# Substitutions in a minibinder against an archease domain

The target is an archease domain-containing protein from the Terrabacteria group: MRSFEVINHTADVGILAHGSTLPELFETMAEGLFSFIVDAGSVESRVRLERRVEADDLEELLVAWLNSLITMLSAESFVPKTFVVDEVSENRLRATVHGEPVDPVRHRFRLDVKAATYHMLEISESGGGWSARVIFDV

The starting design is a helical minibinder of 82 residues: MRVSEEELARRMRRVFGPGGESLIRYGREVAAEGTRAQYEKVMALLRRKLAKATDPEDRRALEAFMEELERRRAEHLRRAGR

Modelled complex:
Amino acid sequence: MRSFEVINHTADVGILAHGSTLPELFETMAEGLFSFIVDAGSVESRVRLERRVEADDLEELLVAWLNSLITMLSAESFVPKTFVVDEVSENRLRATVHGEPVDPVRHRFRLDVKAATYHMLEISESGGGWSARVIFDV
Amino acid sequence: MRVSEEELARRMRRVFGPGGESLIRYGREVAAEGTRAQYEKVMALLRRKLAKATDPEDRRALEAFMEELERRRAEHLRRAGR
């Protein structure tokens, strides 16, 4: 079962996400992140882009994954809508991200997220599933 | 060696990506007021990155930042435990 919930911490915002598999956990966390940022109903999946991310361990990989998505929006003017993690291991991830270029007229943006952070960062596996907590700098 | 705030931010962004600047703030908070576990996790992350860093300026910035956090932690422990 995949799910996420929003958690608040001081002036920042965070997500506690769950997935039955590691790919689902990473997908679910990305879905949660963009639920803060933009109304998904205002975004269409017109384009797909491949993303490859590497890191030194799984927690760093999760932060790098989320920051690569934030960078797609902030630096590449691309709004992600759907996330498909094709491969993930402790050190690398390959994903297909569906979305479209920013349209200032159609897209309803909500919160500006600057970065995924290392604050209270955690990933755990138990009971045949995965959980993670990420705090975002807004 | 001293590293300016601007240089530290730039090097941390290089090493950690966008979350690197937030790690500066978080590391300082954790050193000053965090639990032992939080502090040790931050230091372990920094040590791992230092071990892999090849750019001399990145290495210098990581070392300087770790030294700063060690000083803040020592001050915290002195005030909290003394």

The site includes the target's loop from Thr117 to Leu121, nearby Asn67 and Asp137, and an acidic patch of Asp56, Asp57, Glu59 and Glu60. All structures and binding outcomes here are computed, and none has been measured. Each variant is built on the best design so far, called the reference.

## 1. R2A

Binder Arg2, in the N-terminal loop, has no steady target contact. Is the R2A variant expected to lose affinity?

Prediction: No, affinity is preserved. Ala2 makes no contact either. Binder Arg25 loses its salt bridge to target Asp137, apparently at little cost. The reference stays.

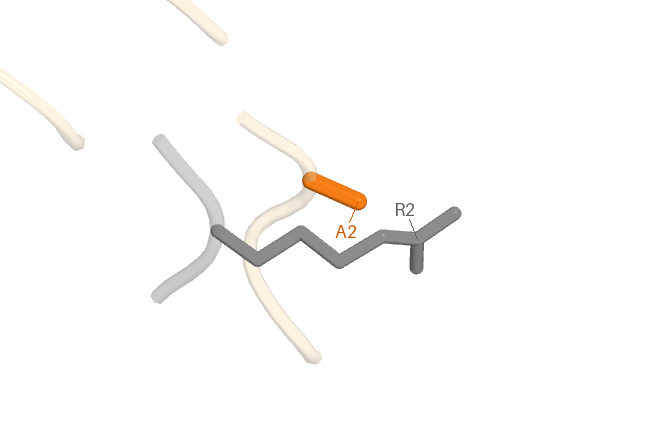
R2A, with no target residue close enough to draw; close-ups show old side chains in gray, new ones in orange and target residues in blue. In every panel, a dashed line is a polar contact in that particular model; some don't hold up in repeat predictions, and the text doesn't count them.

## 2. G19T, S22N and L45R

Binder Gly19 grazes target Asn67, Ala115, Ala116 and Tyr118. Binder Ser22 rests on Thr117 and hydrogen-bonds to Asp137, while Leu45 packs against Glu60 and Tyr118. Which should bind more tightly, this variant or the reference?

Prediction: The reference, which stays. Thr19 touches Thr117 and Tyr118, and Arg45 pairs with Glu59 while still touching Tyr118. Asn22 keeps Thr117 but loses the hydrogen bond. No single substitution can be blamed.

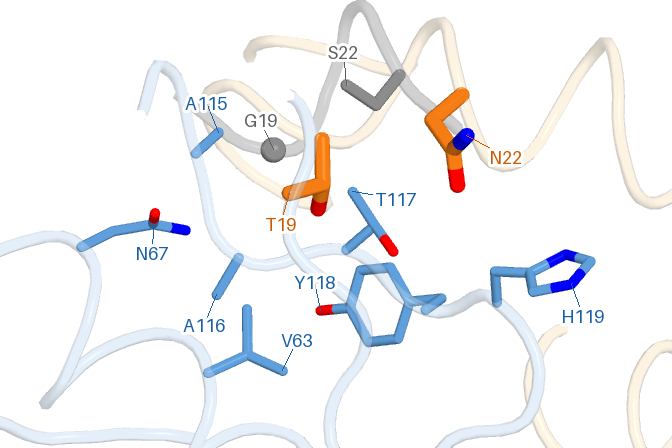
G19T and S22N near target Asn67, Thr117 and Tyr118.

## 3. E29Q

Binder Glu29, in helix 2, only brushes target His119. Should the E29Q variant bind worse than the reference?

Prediction: No, about the same. Gln29 brushes His119 too, so the charge seems unimportant. Binder Tyr26 loses its hydrogen bond to the backbone of target Met120. The reference stays.

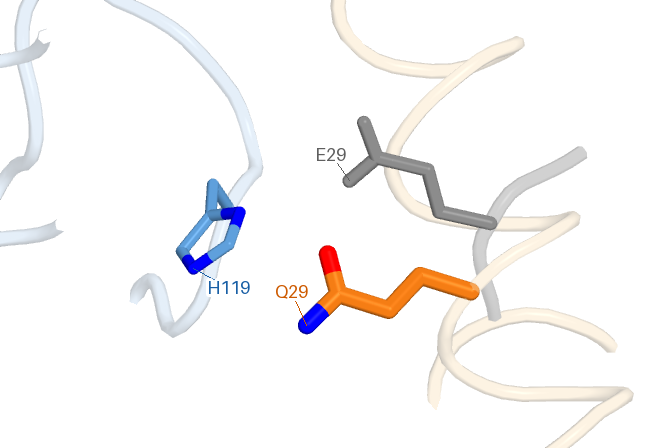
E29Q beside target His119.

## 4. F16T, G19S and L23K

Binder Phe16 and Leu23 lie against target Tyr118, which Gly19 grazes. Should these substitutions go into affinity maturation?

Prediction: No; they seem to undermine binding severely, and the model cannot place the binder reliably. Removing hydrophobic cover from the Tyr118 ring is a plausible cause, though the substitutions are not separated.

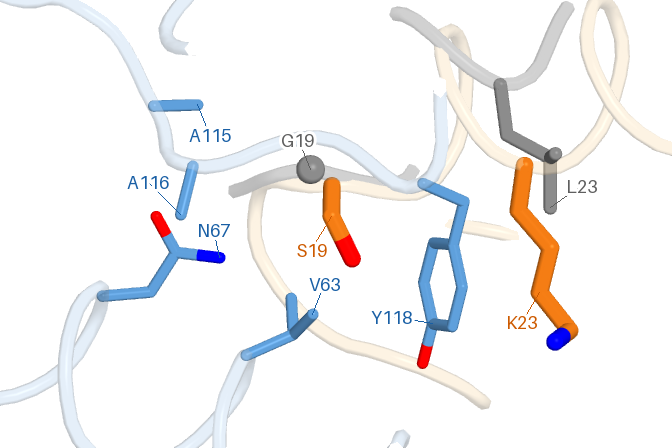
G19S and L23K near target Asn67 and Tyr118.

## 5. Q38I

Binder Gln38, in helix 3, has no steady target contact. Evaluate Q38I: is it modelled as better, worse or equivalent?

Prediction: A worse binder, with an uncertain binding position. The contacts do not explain this, and the reference stays.

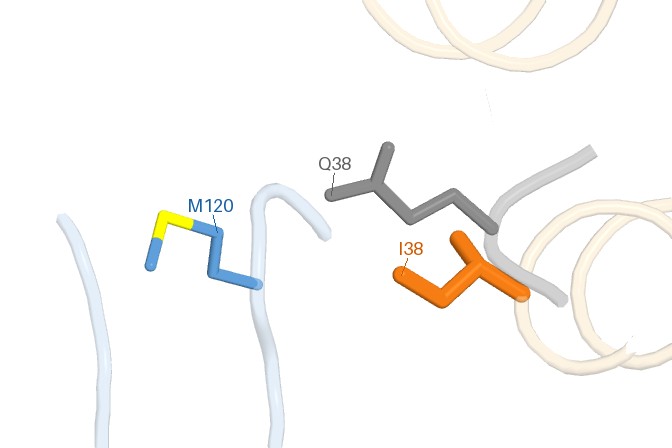
Q38I near target Met120.

## 6. K49N

Binder Lys49, in helix 3, forms salt bridges with target Asp56 and Glu60. Is the K49N variant expected to lose affinity?

Prediction: Yes, affinity is lost, and no dependable pose emerges. Asparagine is short and neutral, so it probably cannot replace lysine against these carboxylates. The reference stays.

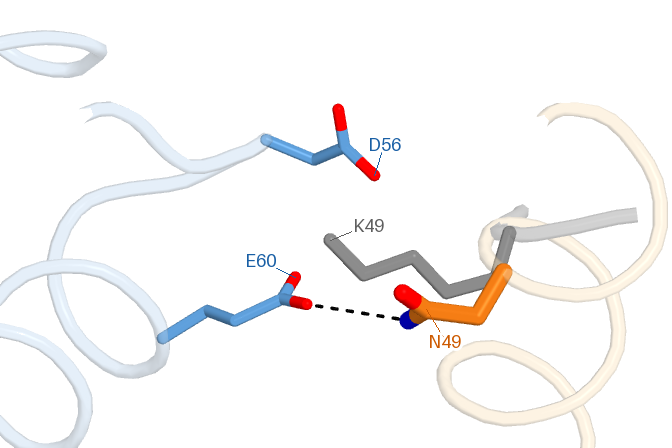
K49N opposite target Asp56 and Glu60.

## 7. G19A

Binder Gly19, at the start of helix 2, lightly touches target Asn67, Ala115, Ala116 and Tyr118. Which should bind more tightly, the G19A variant or the reference?

Prediction: The G19A variant, which becomes the reference. Ala19 packs against Tyr118, and binder Pro18 gains contact with Ala115, although the hydrogen bonds from binder Ser22 and Tyr26 disappear. The methyl group probably fills a small gap, and alanine also favors a helix more than glycine does.

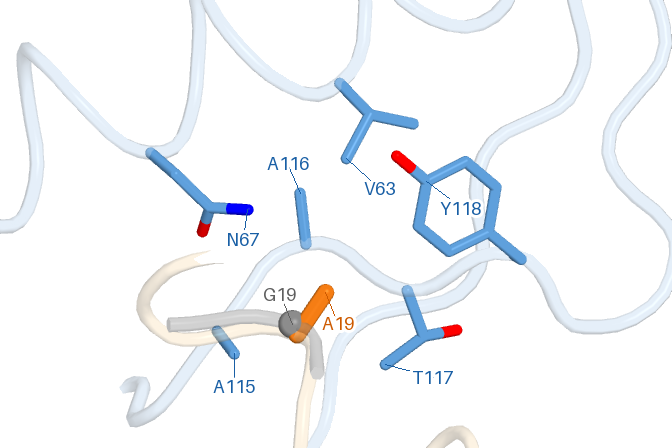
G19A among target Asn67, Ala115, Ala116 and Tyr118.

## 8. K41I

Binder Lys41, in helix 3, forms a salt bridge with target Glu59 and a hydrogen bond to the Leu121 backbone. Should the K41I variant bind worse than the reference?

Prediction: Yes, far worse, with no reliable placement on the target. Isoleucine's side chain can make neither interaction, which likely removes an anchor. The reference stays.

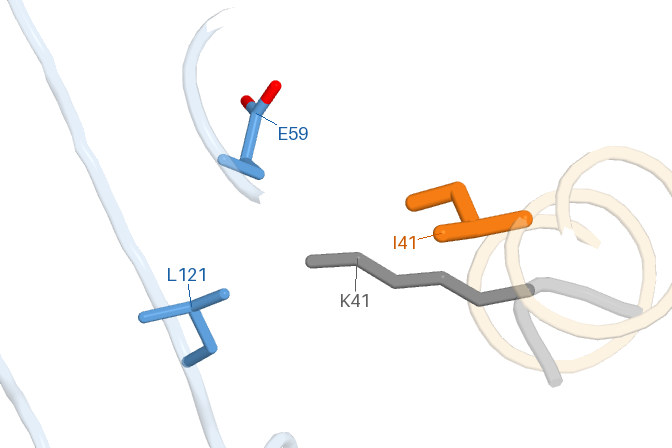
K41I near target Glu59 and Leu121.

## 9. A64S

Binder Ala64, in helix 4, makes no lasting target contact. Should A64S go into affinity maturation?

Prediction: Optional; binding seems unaffected. Ser64 also lies away from the target, and the reference stays.

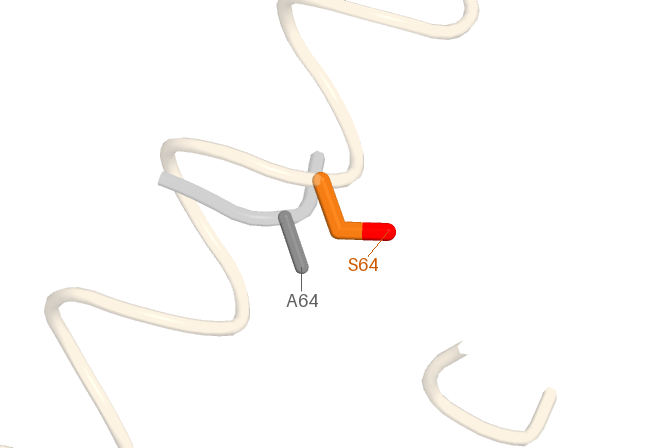
A64S, with no target residue close enough to draw.

## 10. P18L

Binder Pro18, in the loop before helix 2, rests against target Asn67 and Ala115. Evaluate P18L: is it modelled as better, worse or equivalent?

Prediction: A better binder, and the new reference. Leu18 keeps those contacts and reaches target Ile70, while binder Tyr26 regains its hydrogen bond to the Met120 backbone. The longer side chain probably buries hydrophobic surface that proline cannot reach.

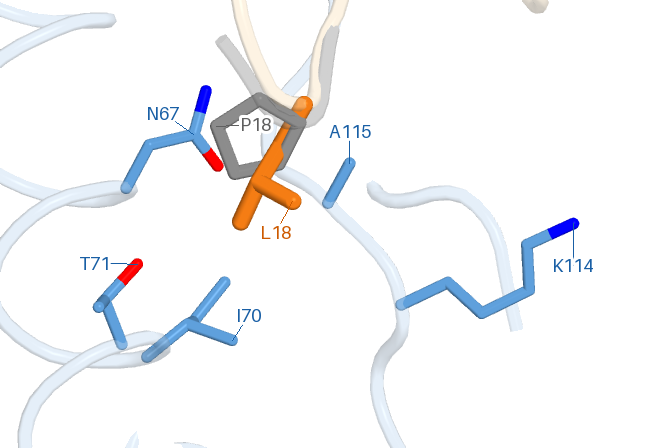
P18L near target Asn67, Ile70 and Ala115.

## 11. R36E

Binder Arg36, in helix 3, has no steady target contact. Is the R36E variant expected to lose affinity?

Prediction: No, affinity is preserved. Glu36 finds no partner on the target either, which may be why the charge reversal is tolerated. The reference stays.

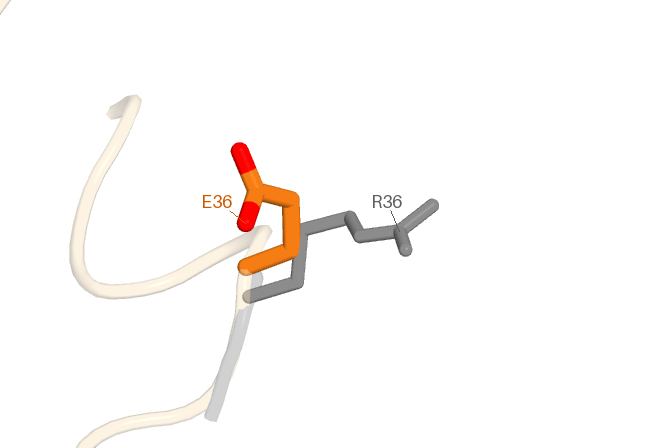
R36E, with no target residue close enough to draw.

## 12. A19N, L45Y and K49Y

Binder Ala19 and Leu45 touch target Tyr118, Leu45 also meets Glu60, and Lys49 pairs with Asp56 and Glu60. Which should bind more tightly, this variant or the reference?

Prediction: The reference, by a wide margin, so it stays. The variant has no trustworthy pose. Losing the Lys49 charge fits the K49N result, but crowding at positions 19 and 45 could also contribute.

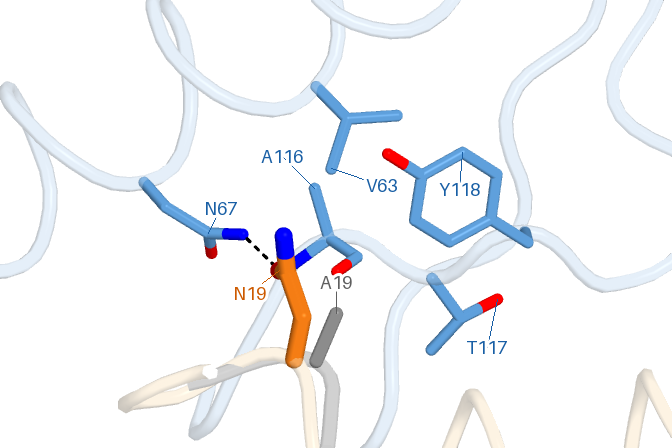
A19N near target Val63, Asn67 and Tyr118.

## 13. A19Q, L45R and H76R

Binder Ala19 and Leu45 both contact target Tyr118, and Leu45 also contacts Glu60. Binder His76, in helix 4, has no steady partner. Should this variant bind worse than the reference?

Prediction: Yes, far worse, so the reference stays. Gln19 touches Val63 and Tyr118 and hydrogen-bonds to Asn67. Arg45 keeps Tyr118 and pairs with Asp57 and Glu59, binder Arg48 gains Asp56, and Arg76 stays clear.

However, binder Phe16 leaves Tyr118, and Tyr26 and Lys41 lose their hydrogen bonds to the target backbone. The larger side chains may together unseat the binder, outweighing the added polar contacts.

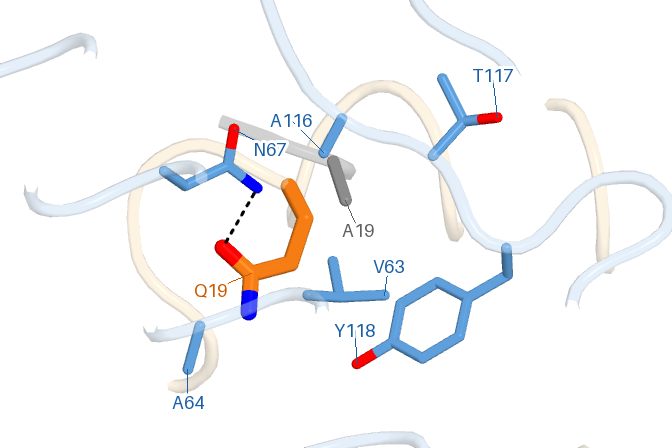
A19Q near target Val63, Asn67 and Tyr118.

## 14. A19S, Y26F and E29D

Binder Ala19 sits on target Tyr118. Binder Tyr26 packs against Tyr118 and His119 and hydrogen-bonds to the Met120 backbone, while Glu29 skims His119. Should these substitutions go into affinity maturation?

Prediction: Optional; binding seems unaffected, and the reference stays. Ser19 keeps Tyr118 and hydrogen-bonds to Asn67 and the Ala116 backbone. Phe26 retains only His119, and Asp29 has no steady contact. Binder Leu23 leaves Tyr118, while Ser22 touches Asp137. Gains and losses may cancel, but serine appears small enough for position 19.

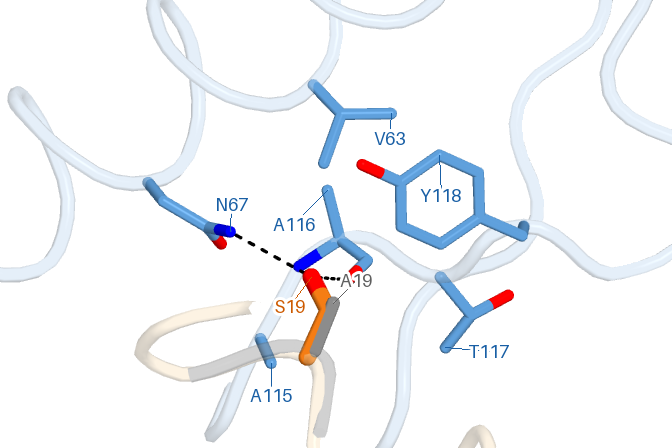
A19S near target Asn67, Ala116 and Tyr118.

## 15. M1S, A37R and A80T

Binder Met1 is at the N-terminus, Ala37 in helix 3 and Ala80 in helix 4, and none has a steady target contact. Evaluate this variant: is it modelled as better, worse or equivalent?

Prediction: A better binder, and the new reference, carrying all three substitutions. Arg37 forms a salt bridge with target Glu122, as binder Lys41 now does too. Ser1 and Thr80 make no contact. The new charge pairing is a plausible explanation, but no variant isolates A37R.

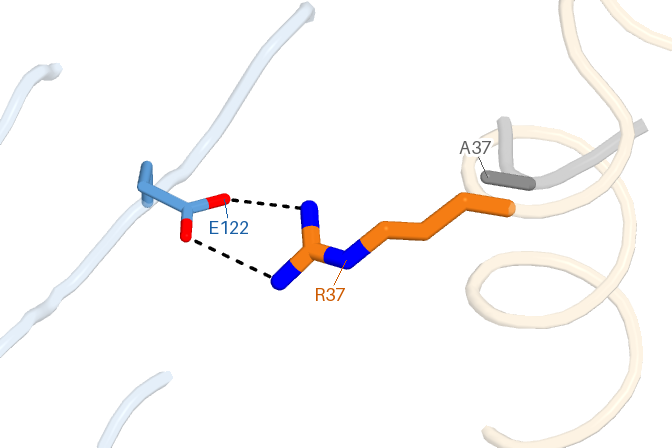
A37R beside target Glu122.

## 16. K41D

Binder Lys41 pairs with target Glu59 and Glu122 and hydrogen-bonds to the Leu121 backbone. Is the K41D variant expected to lose affinity?

Prediction: Yes, a great deal. Asp41 holds no steady contact, and binder Arg37 loses Glu122. The glutamates probably repel aspartate, and the result with neutral isoleucine suggests that losing lysine is costly in itself. The reference stays.

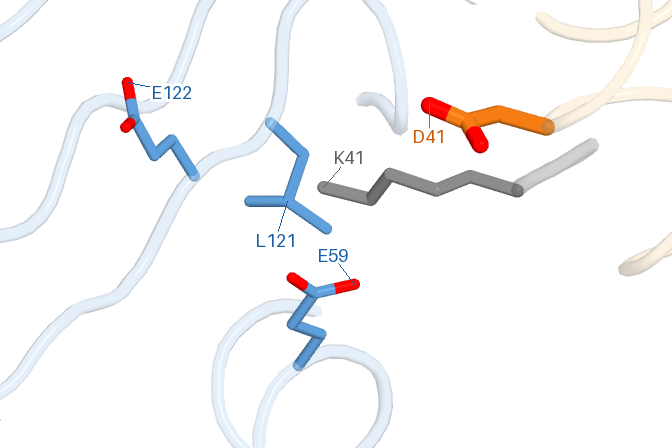
K41D near target Glu59, Leu121 and Glu122.

## 17. M66I

Binder Met66, in helix 4, makes no lasting target contact. Which should bind more tightly, the M66I variant or the reference?

Prediction: Neither; they look equivalent. Ile66 is likewise hydrophobic and away from the interface. The reference stays.

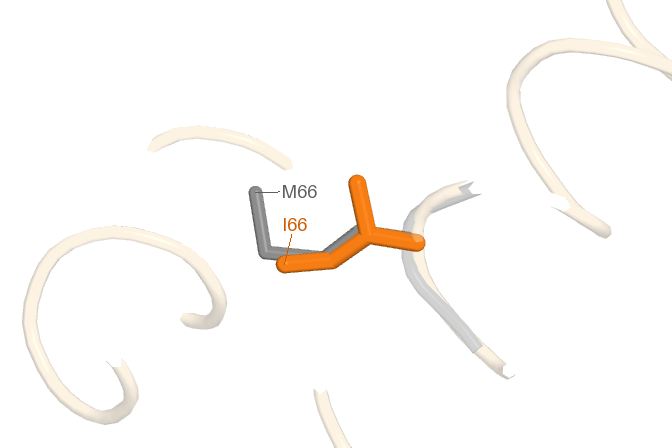
M66I, with no target residue close enough to draw.

## What this target wants from a binder

The best design overall carries M1S, P18L, G19A, A37R and A80T. It is predicted to bind far better than the start, with a confidently modelled interface: SRVSEEELARRMRRVFGLAGESLIRYGREVAAEGTRRQYEKVMALLRRKLAKATDPEDRRALEAFMEELERRRAEHLRRTGR

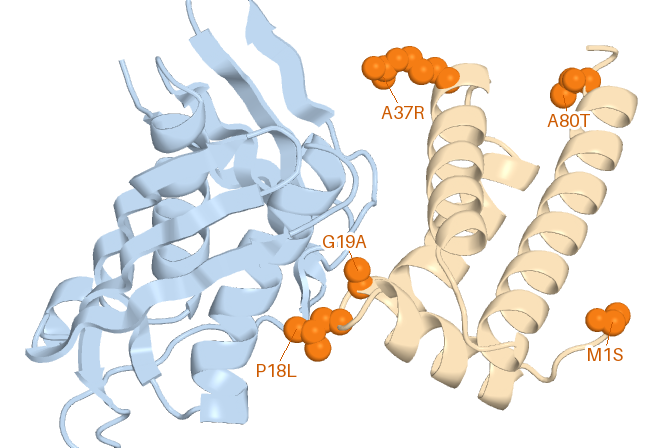
The final complex, with the target in pale blue, the binder in pale orange and side chains that differ from the start as orange spheres.

The predictions favor hydrophobic packing around target Tyr118, supplied by binder Phe16, Ala19, Leu23, Tyr26 and Leu45. Position 19 suits a small residue: alanine improves on glycine, and serine is tolerated in one combination. Leucine at position 18 extends the packing to target Ile70. Binder Ser22 and Arg25 meet target Thr117 and Asp137, though the Arg25 salt bridge seems dispensable.

They also favor long, positive side chains where helix 3 faces the target's acidic residues. Binder Lys41 has the strongest support, linking Glu59, Glu122 and the Leu121 backbone. Lys49 also matters and, like Lys52, pairs with Asp56. Arg48 meets Asp57 and Glu60, and Arg37 reaches Glu122.

The predictions argue against removing the positive charge at binder position 41 or 49, and against isoleucine at 38. On evidence from combined substitutions only, they also disfavor polar replacements for Phe16 and Leu23, anything larger than serine at 19, and arginine or tyrosine at 45.